Biochemist: Which surface of the target does this antibody Fv cover? The target is the divalent ion tolerance protein CutA1 from Hyphomicrobiales: MSTDAAFALVMTTCGGAENARRIAQALVEDRLAACVQILPIESFYRWEDAVQNDQELLLFCKIKRDDYADVEAAILSLHEYVTPEIVEIDISQGAPAYLAWITSATR

The starting heavy and light variable domains are: VH: EVQLVESGAEVKKPGSSVKVSCKASGGTFSMAVISWVRQAPGQGLEWMGRILVINGATRYAQKFQGRVTITADESTSTAYMELSSLRSEDTAVYYCAREIIFYGRGRLDYWGQGTTVTVSS VL: QSALTQPASVSGSLGQSVTISCTGTSSDVGNLRGISWYQQHPGKAPNLMIYDNKRASGVSNRFSGSKSGNTASLTISGLQAEDEADYYCSSLDHNLLLVFGGGTKLTVL

A model of the two together, with the target as the first chain:
């Protein structure tokens, strides 16, 4: 049986703290995300024929899955990378009170 | 090959504003990142800010926050830097430069010829 | 006050090598990831020479870049008279703000 998750985690990565905070603030204020958590990370990636290593900030955005397109558009409009990472992961299960809160805190 | 051509020299009075243009050719302007760098006489290079043309996002150096506005016009492939409330210490050569920025890495690979702005009373 | 520190001047004789240093003085620029080097002749715009350990297009193989810890180095071998110029290092900080070093004047003796 194929069931679409009602909720999702959106991941995006910023190179700067001010950009990360601006995106997080906008998503919560616009009620597109119930919560955005910002995590310091270390990234390894290939760019210009070499492996690069950088410190970045990962944003975990808790959303209603149906709002993904609007969440993506908001992130794209504010992101300071030309080609930002923006991916969605379905939330298969969650504590019922927490999931209900996501609904009440979003559009 | 990318070329950046800036507008001509300006003489300004204190308290006024200046708007320098930077016309780009030879690349895809909609994907461009344009930075502005100034250099006062006998001094080093000073980064002022940047714009991502694709979404209009800007960043400004703290020193210029509130006085600088960087914009872009895709239809003319031209970036602009406007500096307000001019003071004599704003006398400098103002460069535009194309920035390659990816993750936490950046460089300025093509530069305009520079625009001399003189602020005098 | 720059978070990147360069010596104000260095000098070298024709045909010799010189090294110009660039040291991160703030945790904000960290390990000098994505360091770049610019050459500027009097009255001219700066020109990108080195980014990380790679030469920009058209730059002589006499120019090379390296780094160790918080210090990046630009090395110019086989000095020629036209190498006399100002040299700047640059990097992004942790907020993606671009930072320049104070510049180094190279004199060729």
């Amino acid at each position: 049986m194929s069931t679409d998750a009602a909720f999702a985690l959106v991941m995006t990565t910023c190179g700067g703290a001010e950009n990360a905070r601006r995106i997080a603030q906008a998503l919560v204020e616009d009620r597109l995300a119930a919560c955005v958590q910002i995590l310091p990370i270390e990234s390894f990636y290939r760019w210009e024929d070499a492996v690069q290593n950088d410190q970045e900030l990962l944003l975990f955005c808790k959303i209603k899955r149906d709002d993904y397109a609007d969440v993506e558009a908001a992130i794209l409009s504010l992101h300071e990378y030309v080609t930002p990472e923006i991916v969605e992961i379905d939330i298969s299960q969650g504590a019922p009170a927490y999931l209900a809160w996501i609904t009440s805190a979003t559009r | 090959e990318v070329q950046l051509v800036e507008s001509g020299a300006e003489v300004k009075k204190p308290g006024s504003s200046v708007k320098v243009s930077c016309k780009a050719s030879g690349g895809t302007f909609s994907m461009a990142v344009i930075s502005w760098v100034r250099q006062a006489p006998g001094q080093g290079l000073e980064w002022m800010g940047r714009i991502l043309v694709i979404n209009g996002a800007t960043r400004y150096a703290q020193k210029f926050q509130g006085r600088v506005t960087i914009t872009a016009d895709e239809s003319t492939s031209t970036a602009y830097m406007e500096l307000s409330s001019l003071r004599s210490e704003d006398t400098a050569v103002y460069y535009c430069a194309r920035e390659i920025i990816f993750y936490g890495r950046g460089r300025l690979d093509y530069w305009g010829q520079g625009t001399t702005v003189t602020v005098s009373s | 006050q720059s978070a990147l520190t360069q010596p104000a001047s260095v000098s070298g004789s024709l045909g010799q090598s010189v090294t110009i240093s660039c040291t991160g003085t703030s945790s904000d620029v960290g390990n000098l990831r994505g360091i770049s080097w610019y050459q500027q002749h009097p009255g001219k715009a700066p020109n990108l020479m080195i980014y990380d350990n790679k030469r920009a297009s058209g730059v002589s193989n006499r120019f090379s870049g390296s780094k160790s810890g918080n210090t990046a180095s630009l090395t110019i071998s086989g000095l020629q008279a036209e190498d006399e110029a100002d040299y700047y290092c640059s990097s992004l900080d942790h907020n993606l703000l671009l930072v320049f070093g104070g510049g180094t004047k190279l004199t060729v003796l």

Structural biologist: It covers a patch where the target's aromatic Tyr45, Trp47 and Tyr81 lie among the acidic Glu18, Glu48, Asp54, Glu56 and Glu80. Numbering is sequential along each chain, not by an antibody scheme. All structures and binding changes are computed, not measured, and reflect how a prediction model rates each variant's interface.

Biochemist: The first trial pairs heavy Tyr103→Lys in CDR-H3 with light Asp93→Thr in CDR-L3. What happens?

Structural biologist: The tyrosine lies against target Tyr45, Glu56 and Tyr81, while the aspartate has no consistent contact. Together the mutations are predicted to weaken binding, so the start is retained. The model cannot place this variant reliably, and neither change can be blamed alone.

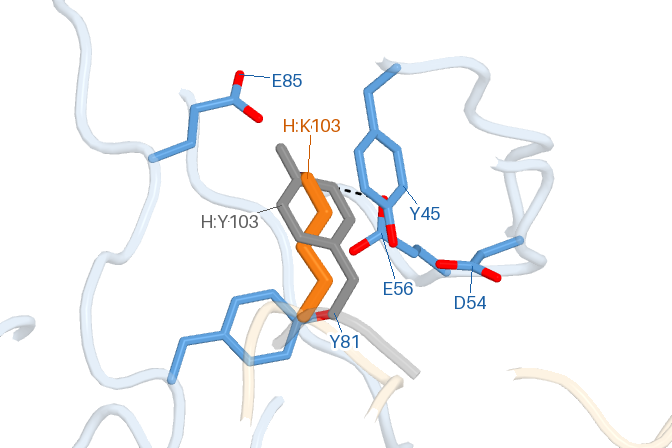
Heavy Tyr103→Lys, with the old side chain in gray, the new one in orange, and target residues including Tyr45, Glu56 and Tyr81 in blue. Each close-up shows one of several predicted models, with close polar atoms joined by dashes; the text counts only contacts that most of the models share.

Biochemist: And heavy Tyr103→Arg alone, replacing that same ring?

Structural biologist: That is predicted to stabilize the complex, giving the best design so far. Arginine still rests against target Tyr45 and Tyr81 and adds a salt bridge to Glu56. It probably suits the site by combining a flat packing surface with a positive charge.

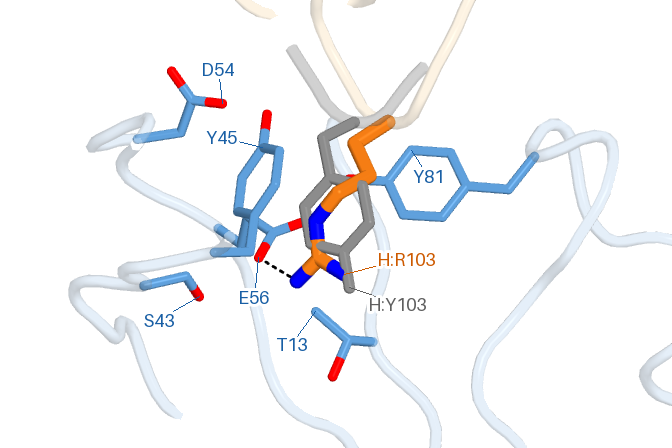
Heavy Tyr103→Arg beside target Tyr45, Glu56 and Tyr81.

Biochemist: On that background, what about heavy Arg59→Tyr with light Asn95→Ser?

Structural biologist: The arginine, in CDR-H2, forms salt bridges with target Glu18 and Glu80. The asparagine, in CDR-L3, touches target Glu18 and hydrogen-bonds to the Ala17 backbone. By the model, this variant is far less likely to bind, and it is dropped. Its pose is uncertain; lost charge pairing and a lost hydrogen bond could both contribute.

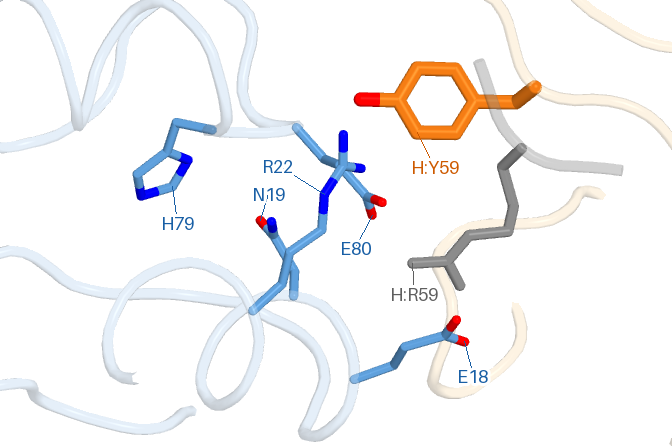
Heavy Arg59→Tyr near target Glu18 and Glu80.

Biochemist: What does heavy Phe102→Pro do in CDR-H3?

Structural biologist: The phenylalanine nestles against target Tyr45 and Trp47. Replacing it is expected to hurt badly, so it stays. No dependable pose emerges, but proline presumably cannot cover both rings and may also distort the loop.

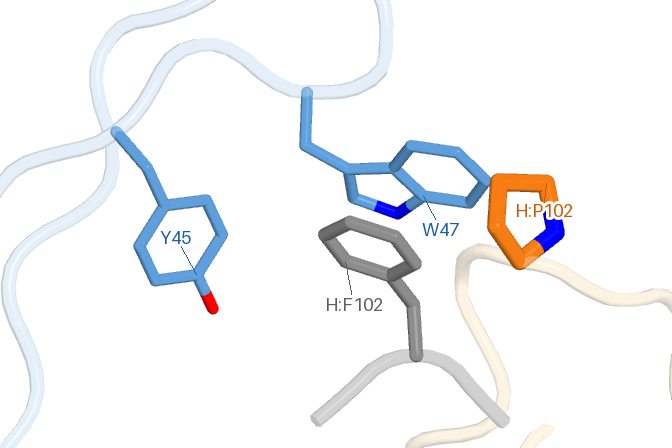
Heavy Phe102→Pro, overlaid on the earlier design's pose, with target Tyr45 and Trp47.

Biochemist: Suppose heavy Arg59→Lys changes the partner of target Glu18 and Glu80?

Structural biologist: Binding is predicted to weaken, and arginine is kept. Lysine preserves both salt bridges but no longer packs against Glu18, while contacts elsewhere are both gained and lost. Charge alone seems insufficient; arginine's broader tip may span the two glutamates better.

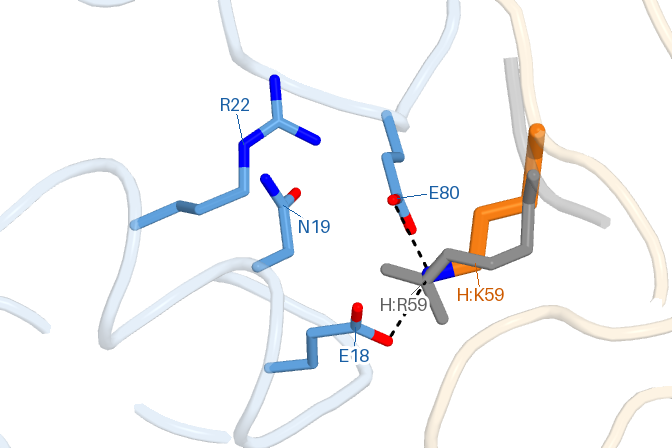
Heavy Arg59→Lys with target Glu18, Asn19, Arg22 and Glu80.

Biochemist: How does heavy Arg103→Phe fare?

Structural biologist: It removes the arginine that touches target Tyr45 and Tyr81 and pairs with Glu56. The mutation is predicted to destabilize the complex and is set aside. Phenylalanine contacts Tyr45 and Glu56, and its backbone hydrogen-bonds to Tyr45, but that apparently cannot replace the salt bridge and the Tyr81 contact.

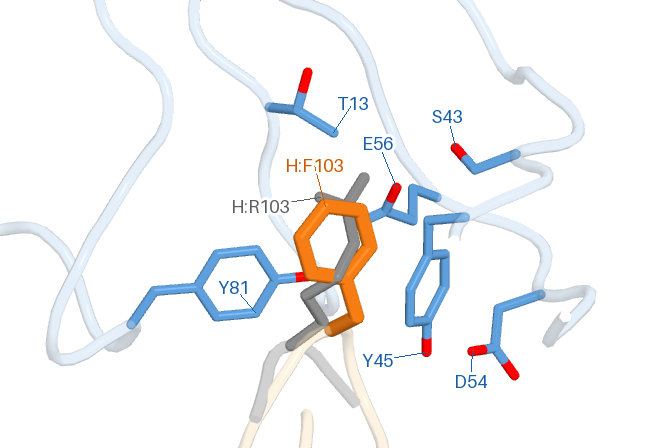
Heavy Arg103→Phe among target Tyr45, Glu56 and Tyr81.

Biochemist: Next come heavy Met31→Val in CDR-H1 and heavy Gly104→Pro in CDR-H3, together.

Structural biologist: The methionine only grazes target Val82, and the glycine only grazes Tyr81. The pair is expected to hurt and is not kept. There is no trustworthy pose to inspect. Proline might forbid a backbone shape that glycine allows, but the valine could also be responsible.

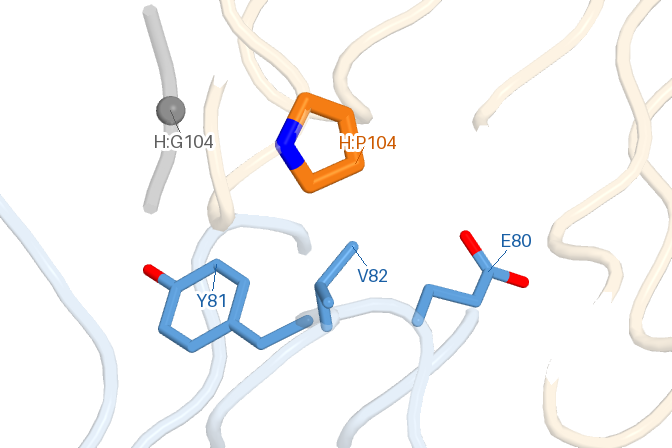
Heavy Gly104→Pro, overlaid on the earlier design's pose, with target Glu80, Tyr81 and Val82.

Biochemist: What about heavy Phe102→Trp, at the contact with target Tyr45 and Trp47?

Structural biologist: Predicted binding is about the same, so phenylalanine remains. Tryptophan keeps both contacts and also reaches target Thr83. Either aromatic side chain seems sufficient, with no evident reward for extra bulk.

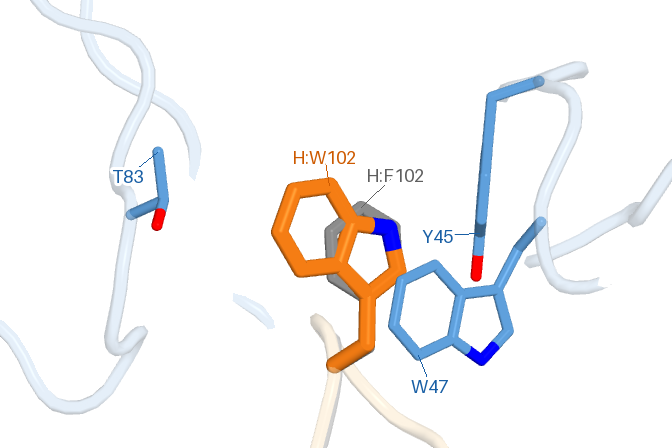
Heavy Phe102→Trp beside target Tyr45, Trp47 and Thr83.

Biochemist: And heavy Asn55→Glu in CDR-H2?

Structural biologist: The asparagine hydrogen-bonds to the backbone of target Leu76 and His79, at the end of a helix. This mutation is predicted to weaken binding sharply and is discarded. The pose is unresolved, but helix ends often expose carbonyl oxygens, which an amide can donate hydrogen bonds to and a carboxylate would repel.

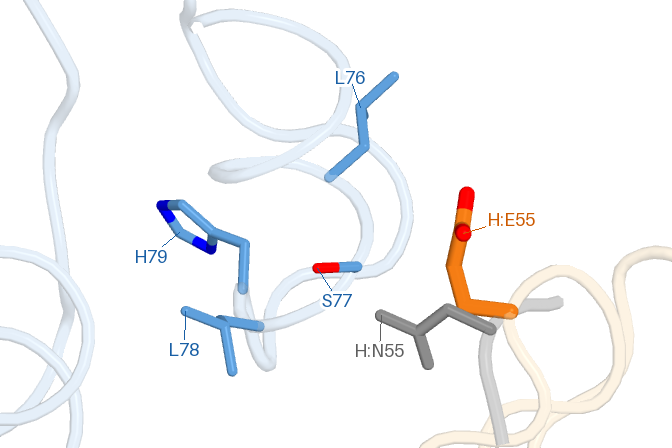
Heavy Asn55→Glu near target Leu76, Ser77, Leu78 and His79.

Biochemist: Another trial combines heavy Glu99→Leu with light His94→Asn. What follows?

Structural biologist: The glutamate, in CDR-H3, has no lasting target contact, and the histidine, in CDR-L3, just brushes target Gly15, Gly16 and Ala17. By the model, this variant is more likely to bind, and it becomes the best design so far. Neither new residue gains a contact. Elsewhere, heavy Met31 settles against target Val82, heavy Arg50 forms a salt bridge with target Glu80, and light Arg33 hydrogen-bonds to the target's Gly15 backbone. The effect may be indirect, through loop positioning or reduced negative charge, and neither mutation can take sole credit.

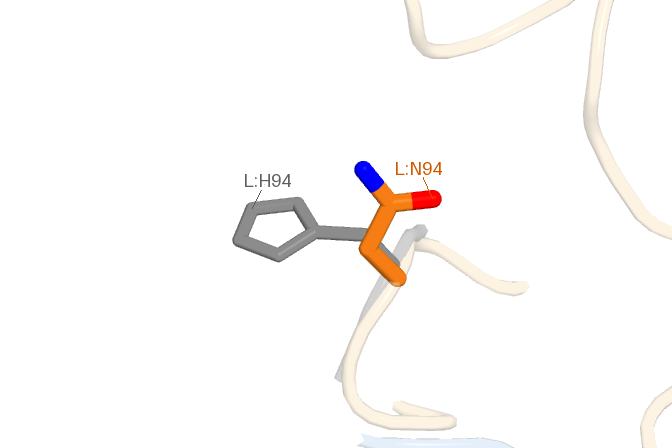
Light His94→Asn, with no target residue near enough to draw.

Biochemist: With both carried forward, what does light Asn94→Thr do to that faint contact with target Gly15 through Ala17?

Structural biologist: It is expected neither to help nor to hurt, and asparagine stays. Threonine skims the same residues. The bond from light Arg33 to target Gly15 disappears, suggesting that it contributes little.

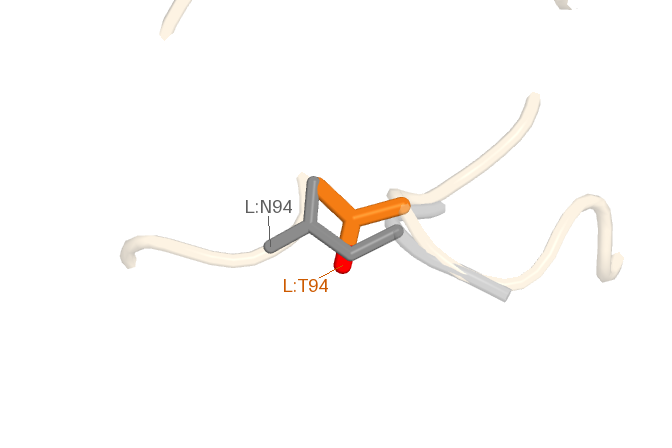
Light Asn94→Thr, with no target residue within drawing range.

Biochemist: What if heavy Phe102→Pro comes with light Asn31→Asp?

Structural biologist: The phenylalanine sits against target Tyr45 and Trp47; the asparagine, in CDR-L1, has no stable target partner. The combination is predicted to destabilize the complex greatly and is rejected. Proline retains only Trp47, and light Lys54 and Leu96 lose their contacts with target Glu48 and Tyr81, respectively. Given the earlier proline trial, that substitution is the likelier cause.

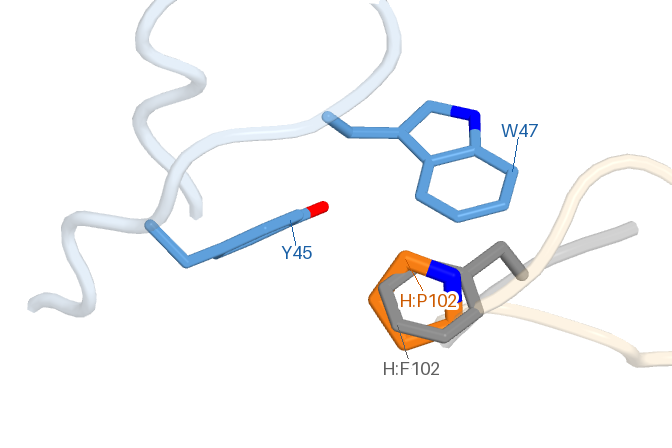
Heavy Phe102→Pro next to target Tyr45 and Trp47.

Biochemist: And light Asn94→Ser, again at the fringe of target Gly15 through Ala17?

Structural biologist: The model finds it about equally likely to bind, so it is not adopted. Serine makes the same glancing contacts. This position probably touches too little to distinguish among small polar residues.

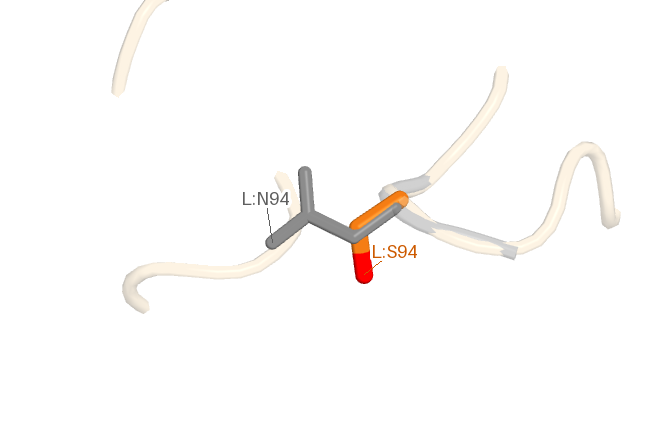
Light Asn94→Ser, with no target residue close enough to show.

Biochemist: How about heavy Arg103→Lys together with light Arg33→Gln?

Structural biologist: Heavy Arg103 engages target Tyr45, Tyr81 and Glu56, while light Arg33, in CDR-L1, hydrogen-bonds to the backbone of target Gly15 and Gln55. The pair is predicted to weaken binding, so both arginines stay. Lysine keeps the same partners, including the salt bridge, whereas glutamine trades the backbone bonds for contact with target Asp54. This trial alone cannot separate their effects.

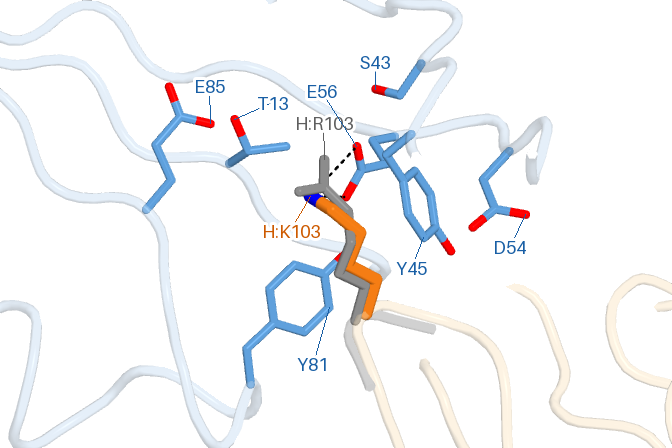
Heavy Arg103→Lys with target Tyr45, Glu56 and Tyr81.

Biochemist: Then what does light Arg33→Gln do by itself?

Structural biologist: Replacing that partner of target Gly15 and Gln55 leaves predicted binding essentially unchanged, and the best design so far stands. Glutamine only brushes target Asp54, so the backbone bonds look dispensable. That points to heavy Lys103 in the previous trial: its compact charged tip may fit the target's tyrosines less well than arginine's flat one.

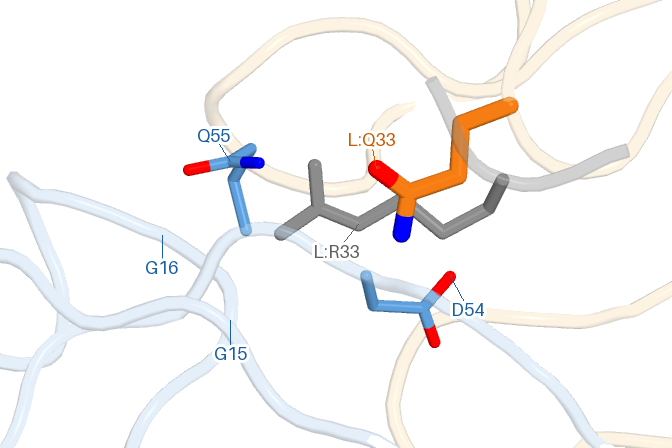
Light Arg33→Gln near target Gly15, Gly16, Asp54 and Gln55.

Biochemist: What happens with heavy Asp109→Glu in CDR-H3?

Structural biologist: The aspartate makes no persistent contact with the target. The mutation is predicted to strengthen binding and is kept. Glutamate makes none either, although heavy Arg105 leaves target Gln52 and comes to lie against Trp47. The loop may shift, but the contacts do not clearly explain the gain.

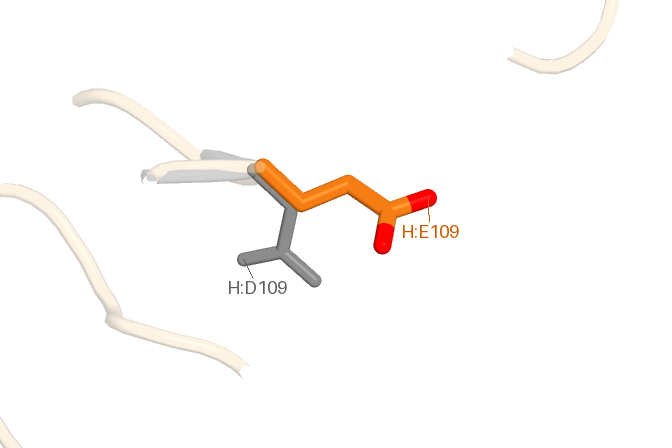
Heavy Asp109→Glu, with no target residue near enough to appear.

Biochemist: Which design is best overall?

Structural biologist: The one carrying heavy Glu99→Leu, Tyr103→Arg and Asp109→Glu, plus light His94→Asn. The model is confident of its interface and finds it far more likely to bind than the start. Its sequences are: VH: EVQLVESGAEVKKPGSSVKVSCKASGGTFSMAVISWVRQAPGQGLEWMGRILVINGATRYAQKFQGRVTITADESTSTAYMELSSLRSEDTAVYYCARLIIFRGRGRLEYWGQGTTVTVSS VL: QSALTQPASVSGSLGQSVTISCTGTSSDVGNLRGISWYQQHPGKAPNLMIYDNKRASGVSNRFSGSKSGNTASLTISGLQAEDEADYYCSSLDNNLLLVFGGGTKLTVL

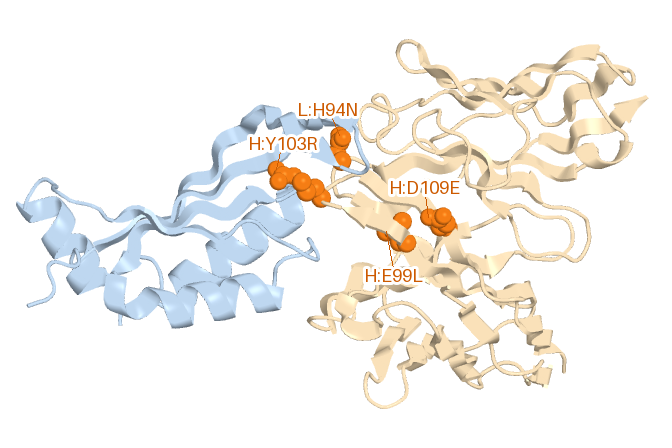
The whole final complex, with the target in pale blue, the binder in pale orange, and side chains that differ from the start as orange spheres.

Biochemist: So what does this target want from a binder?

Structural biologist: The predictions favor arginines facing its acids: heavy Arg59 at target Glu18 and Glu80, and heavy Arg103 at target Glu56, beside Tyr45 and Tyr81. Heavy Arg50, Arg105 and Arg107 add salt bridges, though no trial varies them. The predictions also favor phenylalanine or tryptophan at heavy 102, against target Tyr45 and Trp47, and asparagine at heavy 55, bonding to the target's backbone.

Light 94 accepts several small polar residues and light 33 tolerates glutamine, while positions without direct contact, such as heavy 109, can still matter. By the model, the things to avoid are proline at heavy 102, glutamate at heavy 55, an uncharged ring at heavy 103, and treating lysine as an equal substitute for arginine at heavy 59 or, probably, heavy 103.